Nanobody mutations against the DNA polymerase V autoproteolytic subunit

The target is the autoproteolytic subunit of bacterial translesion error-prone DNA polymerase V.

Target sequence: MSKVSIFSPAGDYSEVPYYSGKVSAGFPGVVDEHMEDSLSLDQLLIKNPATTFFARVEGDSMINAGIFEDDILVIDRSQHAQDGDIVVALLDNEFTVKRLKTKGKLRLQAENPAYSDILITGEHQLTIWGVVTGLARNF

Starting nanobody, numbered sequentially along the chain: QVQLQESGGGLVQAGGSLRLSCAVSGITVSDYNMYWYRQAPGKQRELVAIIFNGGDTWYADSAKGRFTISRDNTKNTVYLQMDNLKPEDTAVYYCNAQDGFRSYWGQGTQVTVSS

The predicted pose of the binder on its target:
């Protein structure tokens, strides 16, 4: 059972220089040729600051979507979820992170074969709390 | 200010039909996932139908084949057409909309199905 801890953004962010060149195959690039002015990860990841929240992932139900325990999810609550979105849902008063599937049977799909999909029934209380739009991972 | 107002409930004989309406102000229904719930006395609230903002619909097994959710974007109104009603459908029916921060509920409309 995956849980999340919810956070609001602090509202501050820093811009840092970034390298615009390719990293995969060359010599270290000449810094001046590939340096852009700056990048803020908050500006990159937070499109709508007033409606964006962070959540720490607990558990492994989404590993095949590249979401691992202790990842920080970026969640935009202003977006209305579509089929195939990764969402944070409140299901019977418990937060969970799953892929929303609305085509065919309505379900919250795990991205890990060890877990079953949660098929939504009339006995559930379902809130799509927000759409996962990005993540941050510290190694 | 968001307001949801249900109407169209009443007393109906088993096998009959009713159409519920949820008139909405303060939000645009086509931008939202819109829900119908119902609650009979002494029972847990039941999710009955959803119309997603993309237009897909979902129905609980108790409603499938008999109920149809729809919306009219020009009237900003969501409907629940209920056919072949059964005494078990007797409940207060609630329209619900959720934005990312708040859940908006109507006051409910009573549906009573006599046997």
């Amino acid at each position: 059972m995956s849980k999340v801890s919810i956070f609001s953004p602090a509202g501050d962010y820093s811009e840092v220089p970034y390298y615009s060149g390719k990293v995969s195959a060359g010599f270290p690039g000449v810094v001046d040729e590939h340096m852009e002015d700056s990048l803020s990860l908050d500006q990159l990841l937070i499109k709508n600051p007033a409606t964006t929240f962070f959540a720490r992932v607990e558990g492994d139900s989404m590993i095949n979507a590249g979401i691992f325990e202790d990842d920080i999810l970026v969640i935009d609550r202003s977006q209305h979820a579509q089929d195939g979105d990764i969402v944070v849902a409140l299901l019977d008063n418990e937060f969970t992170v799953k892929r929303l599937k609305t085509k065919g049977k309505l379900r919250l799909q795990a991205e890990n074969p060890a877990y079953s999909d949660i098929l939504i029934t009339g006995e559930h209380q379902l809130t799509i709390w927000g759409v996962v739009t990005g993540l941050a991972r510290n190694f | 200010q968001v307001q949801l107002q249900e109407s169209g409930g009443g007393l109906v004989q088993a096998g009959g039909s009713l159409r519920l309406s949820c008139a909405v102000s303060g939000i645009t229904v086509s931008d939202y996932n819109m829900y119908w719930y119902r609650q009979a006395p002494g029972k847990q609230r039941e999710l009955v139908a959803i119309i997603f903002n993309g237009g897909d619909t979902w129905y609980a097994d108790s409603a499938k084949g008999r109920f149809t959710i729809s919306r009219d974007n020009t009237k900003n109104t969501v409907y629940l057409q209920m056919d072949n009603l059964k005494p078990e459908d007797t409940a207060v029916y609630y329209c619900n909309a959720q934005d990312g921060f708040r859940s908006y509920w109507g006051q409910g409309t009573q549906v009573t199905v006599s046997s």

All structures and binding outcomes here are computed, not measured.

1. Would swapping the starting binder for the Y35E+G100Y mutant improve our hit? Prediction: No, a large setback. In CDR1, Y35 grazes target L126 and I128, while in CDR3 the G100 backbone hydrogen-bonds to target R77. The mutant cannot be placed confidently. A charge beside hydrophobic residues or a ring in place of a compact glycine could be responsible.

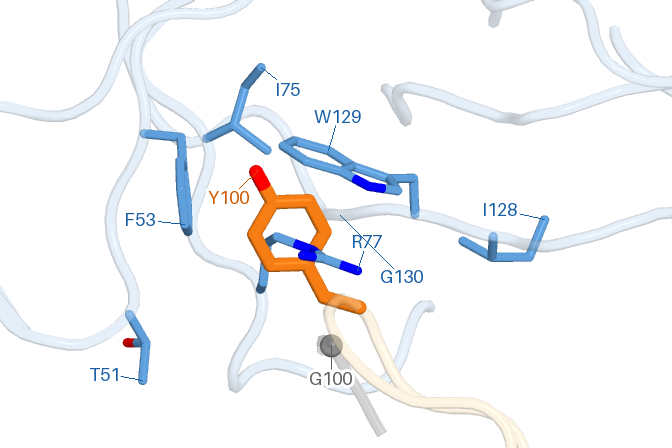
G100Y laid onto the earlier pose near target F53, R77 and W129, with the old side chain gray, the new one orange and target residues blue. These views use one predicted model apiece and draw its polar contacts as dashes; the text follows the consensus of the predictions, so the two can differ.

2. How does I50A+D56A in CDR2 change affinity? Prediction: Probably lowers it sharply. I50 lightly touches target L106, and D56 makes a hydrogen bond to target T102 and a salt bridge with target K103. Alanines offer less hydrophobic surface and no polar side chain. No reliable pose emerges, and neither mutation can be singled out.

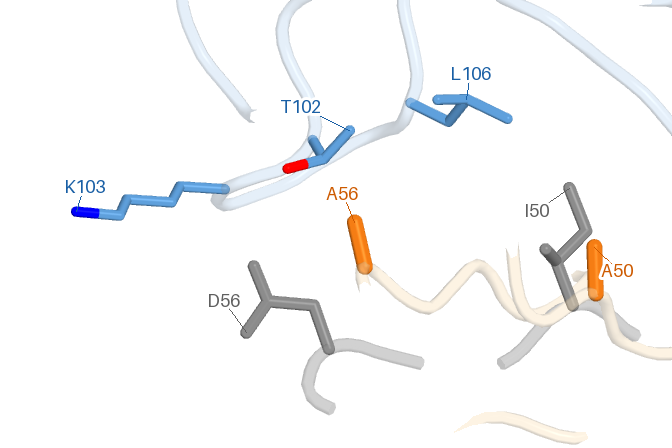
I50A+D56A with target T102, K103 and L106.

3. If D99E+S103P is introduced in CDR3, what happens to binding? Prediction: Binding increases. Residue 99 only brushes target R77 before and after, and residue 103 has no steady contact. Elsewhere, binder Y35 now packs against target L126 and T127, while D31 and Y32 lose their contacts with target H80, and R45 its hydrogen bond to target Q125. The benefit may be indirect, perhaps through proline restraining the loop. This mutant becomes the incumbent.

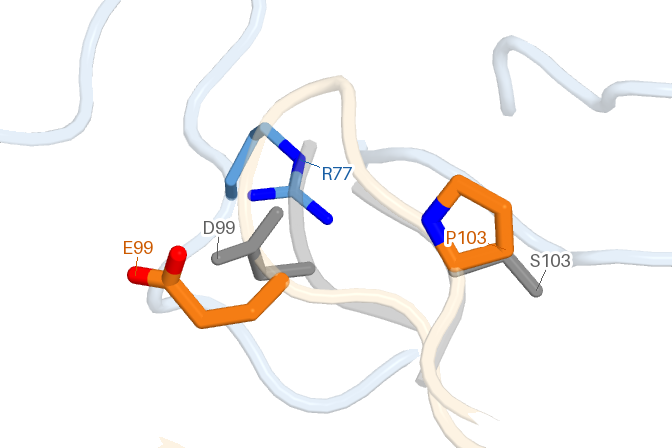
D99E+S103P near target R77, with the old binder laid onto the new pose.

4. Should F52L+W58F in CDR2 be prioritized when choosing binders to make? Prediction: No particular reason; binding is about unchanged. F52 packs against target T102 and L106, whereas leucine only skims target A81, L100, T102 and I128. W58 covers target L106, I120 and T121, but the smaller phenylalanine keeps only L106. Binder N53 gains a hydrogen bond to the target Q79 backbone, possibly offsetting the lost packing. The incumbent stays.

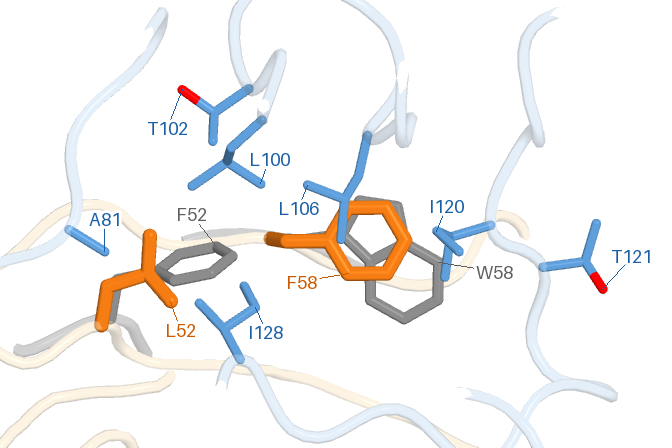
F52L+W58F with target A81, T102, L106, I120, T121 and I128.

5. Would replacing the incumbent with the I50T+N53D mutant improve our hit? Prediction: No, a major setback. In CDR2, I50 grazes target L106 and L126, and N53 rests against target H80. The mutant has no dependable pose. Threonine may be too polar beside the leucines, or aspartate may suit the H80 loop less well than a neutral amide.

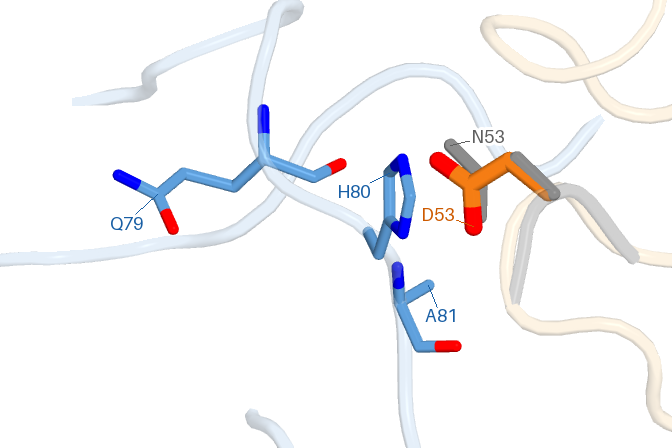
N53D laid onto the earlier pose beside target Q79, H80 and A81.

6. How does D56S+Q98N change affinity? Prediction: Probably lowers it greatly. Residue 56, in the incumbent only brushing target T102, does the same as serine. In CDR3, Q98 packs against target T127 and W129. The shorter asparagine keeps T127 and hydrogen-bonds to the target I128 backbone, but loses W129. Binder Y35 also loses its packing on T127. A looser fit along this strand may explain the drop.

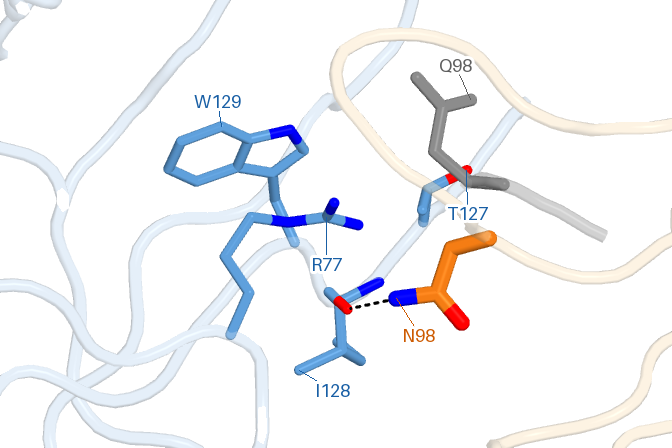
Q98N with target R77, T127, I128 and W129.

7. What happens to binding with G54T+E99D? Prediction: Binding decreases. In CDR2, G54 grazes target H80, but threonine makes no steady contact. Residue 99 trades a light touch on target R77 for packing against H80, and the pose shifts. Binder R45 regains its bond to target Q125 and F101 packs on target T51, but Y35 loses its packing on target L126 and T127 and its hydrogen bond to the I128 backbone. Those losses plausibly outweigh the gains.

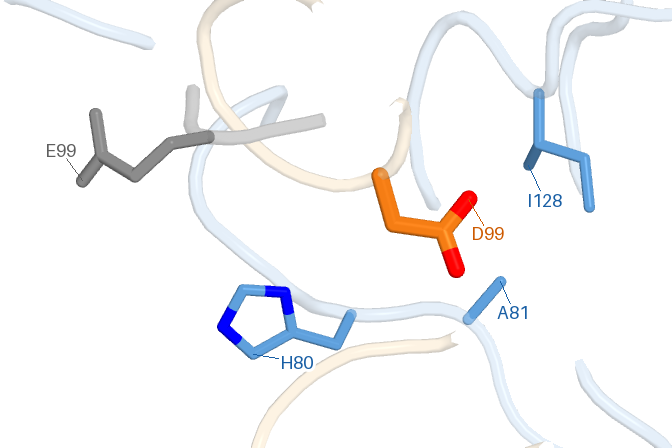
E99D near target H80, A81 and I128, with the old binder laid onto the new pose.

8. Does S30D+E99F deserve priority? Prediction: No, deprioritize it; binding falls steeply. Residue 30 in CDR1 has no steady target contact in either form, and F99 brushes target R77 just as E99 does. The contacts do not explain the fall, although removing a negative charge near arginine could contribute.

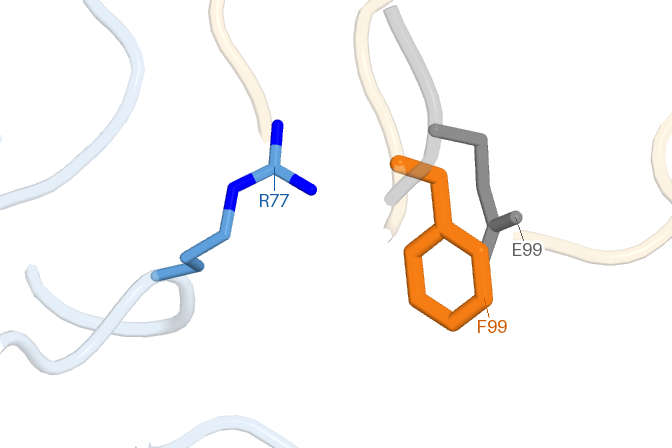
E99F beside target R77.

9. Would swapping the incumbent for the D31E+G54R mutant improve our hit? Prediction: No, a large setback. D31 in CDR1 has no steady contact, and G54 lies just against target H80. The mutant's placement is uncertain. Keeping the charge at 31 is the milder change, so a long, positive arginine replacing glycine is the likelier, though unproven, cause.

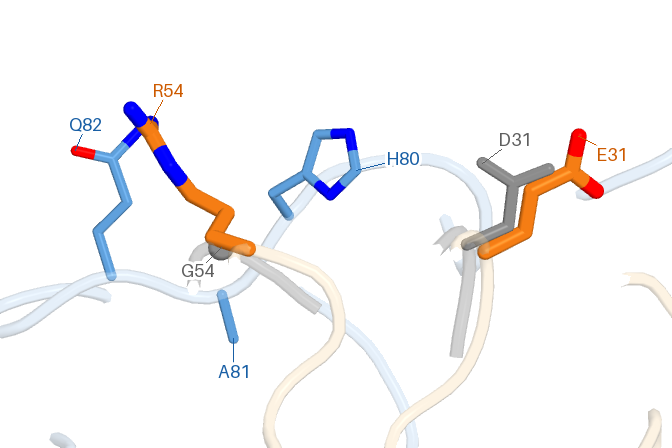
D31E+G54R near target H80, A81 and Q82.

10. What does Q98N+P103S do to affinity? Prediction: Probably lowers it. N98 packs against and hydrogen-bonds to target T127, but lacks glutamine's contact with target W129. Binder residue 103 still has no steady contact, and binder D56 regains its salt bridge with target K103. Both Q98N mutants lose the W129 contact and fare worse, suggesting that glutamine's reach matters, though each carries another mutation.

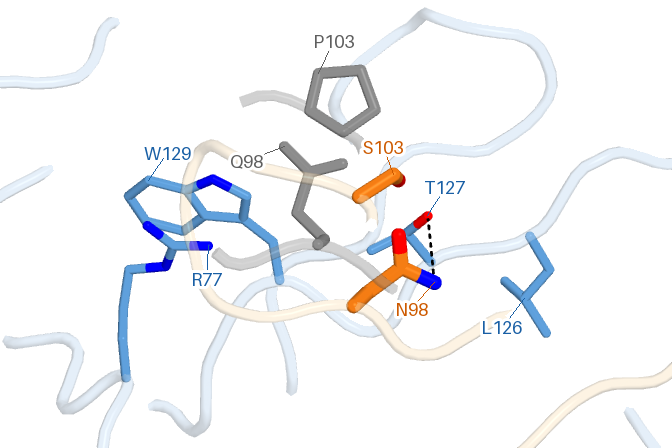
Q98N+P103S with target R77, L126, T127 and W129.

11. If N33D+G54E is introduced, what happens to binding? Prediction: Binding decreases sharply. N33 in CDR1 hydrogen-bonds to the target I128 backbone, and G54 skims target H80. No trustworthy pose is found. Aspartate cannot donate a side-chain hydrogen bond as asparagine can, and glutamate adds bulk and charge where glycine has neither. Either could disrupt the fit.

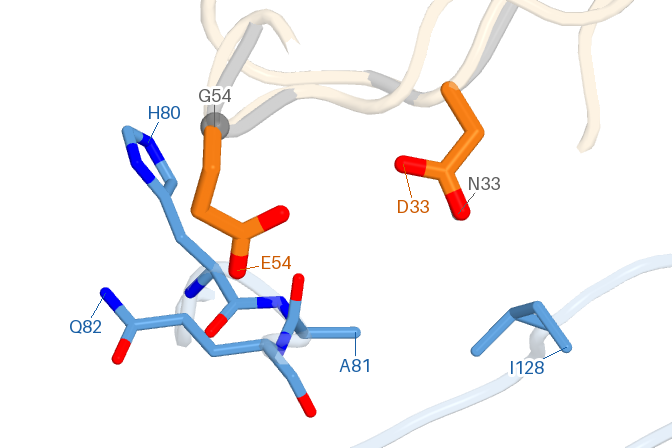
N33D+G54E laid onto the earlier pose near target H80, A81, Q82 and I128.

12. Should F52N+W58M be prioritized? Prediction: No; binding falls a long way. F52 and W58 together cover target T102, L106, I120 and T121, and the mutant has no convincing pose. Since leucine and phenylalanine are tolerated together here, the patch may need a nonpolar residue at 52, a ring at 58, or both.

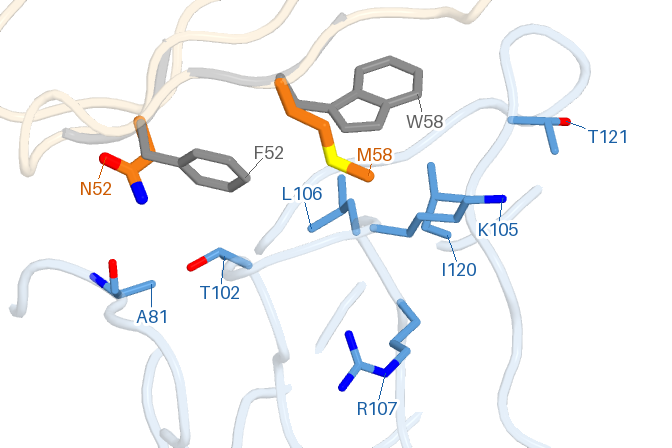
F52N+W58M laid onto the earlier pose near target T102, L106, I120 and T121.

13. Would the Y35Q+N53Q mutant improve on the incumbent? Prediction: No, a major setback. Y35 packs on target L126 and T127 and hydrogen-bonds to the I128 backbone, while N53 lies against target H80. The mutant cannot be positioned reliably. Glutamine can form hydrogen bonds, but it lacks tyrosine's flat packing surface at 35 and may be too long at 53.

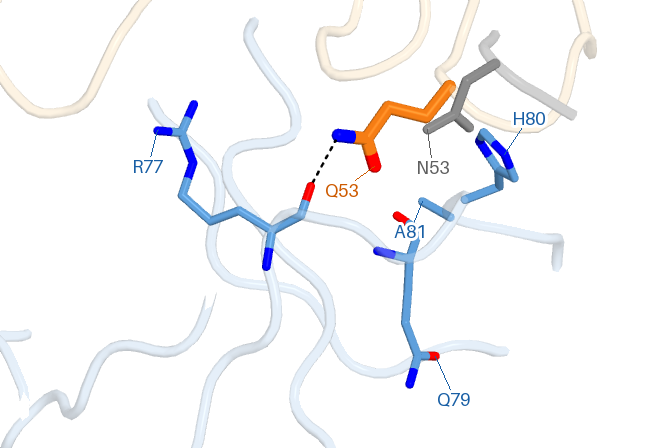
N53Q with target R77, Q79, H80 and A81.

14. How does G54D+F101W change affinity? Prediction: Probably lowers it greatly. G54 grazes target H80, and F101 in CDR3 nestles against target I6, F53 and W129. The mutant's pose is unresolved. Tryptophan may overfill that hydrophobic patch, but every mutant replacing G54 has fared worse, so aspartate is also suspect.

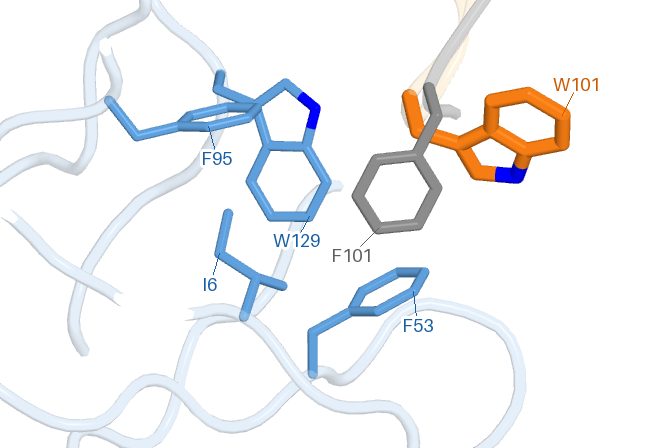
F101W laid onto the earlier pose among target I6, F53, F95 and W129.

15. What happens to binding with E99K+F101Y? Prediction: Binding decreases steeply. E99 lightly touches target R77, and F101 packs against target I6, F53 and W129. No credible pose results. Lysine may be repelled by the arginine, and tyrosine would bring a hydroxyl into largely nonpolar surroundings.

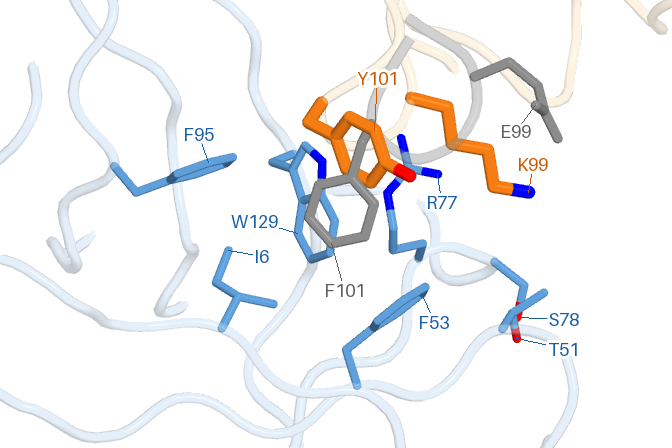
E99K+F101Y laid onto the earlier pose near target I6, F53, R77 and W129.

16. Should F52L+D56S be prioritized? Prediction: Yes, prioritize it; binding rises. Residue 52 exchanges packing on target T102 and L106 for light contact with target A81, T102 and I128, and residue 56 loses its slight touch on T102. As in mutant 4, binder N53 gains a hydrogen bond to the target Q79 backbone. Both mutants carry F52L, so leucine may let CDR2 settle against that loop, though neither mutation is tested alone. This mutant becomes the incumbent.

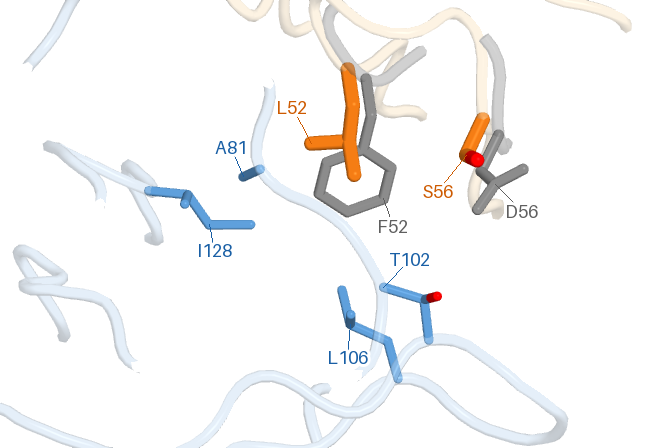
F52L+D56S with target A81, T102, L106 and I128.

17. Would swapping the incumbent for the L52Q+W58A mutant improve our hit? Prediction: No, a large setback. L52 skims target A81, T102 and I128, and W58 spans target L106, I120 and T121. The mutant has no reliable pose. As in mutant 12, a polar residue at 52 accompanies loss of the ring at 58, probably leaving this hydrophobic surface poorly covered.

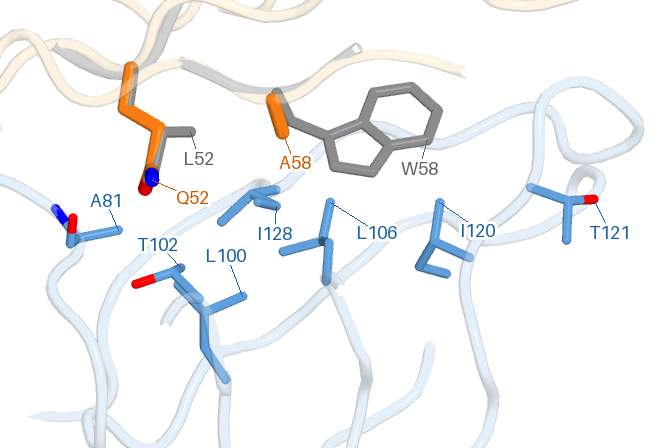
L52Q+W58A laid onto the earlier pose near target A81, T102, L106, I120, T121 and I128.

The best design overall is mutant 16, carrying F52L+D56S+D99E+S103P. It is predicted to bind far better than the starting nanobody, with moderate confidence in the modelled interface.

Final sequence: QVQLQESGGGLVQAGGSLRLSCAVSGITVSDYNMYWYRQAPGKQRELVAIILNGGSTWYADSAKGRFTISRDNTKNTVYLQMDNLKPEDTAVYYCNAQEGFRPYWGQGTQVTVSS

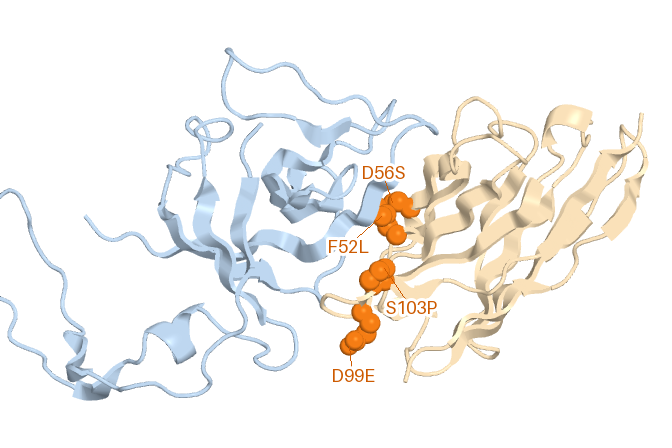
The final complex, with the target pale blue, the binder pale orange and side chains that differ from the start as orange spheres.

Against this target, the predictions favor a binder that grips the strand from Q125 to W129. Binder N33 and Y35 hydrogen-bond to the target I128 backbone, framework Y37 to the L126 backbone, and the G100 backbone to W129. Y35 and Y37 also pack along the strand, and Q98 is long enough to span target T127 and W129. Nearby, framework E46 and L47 rest on target G122.

On either side, the predictions favor phenylalanine at binder 101 against target I6, F53 and W129, and an aromatic at 58, with tryptophan covering target L106, I120 and T121. At the target's Q79 to A81 loop, they favor asparagine at binder 53 for backbone hydrogen bonds, flanked by a nonpolar residue such as leucine at 52 and glycine at 54. Glutamate at 99 and proline at 103 are favored together, while an acid at 56 appears dispensable.

The changes to avoid are polar replacements at binder 35 or 52, smaller residues at 50, loss of the ring at 58, a shorter side chain at 98, added bulk at 54, 100 or 101, acids at 33 or 53, and loss of the acid at 99. Because every mutant pairs two mutations, each of these preferences remains an inference.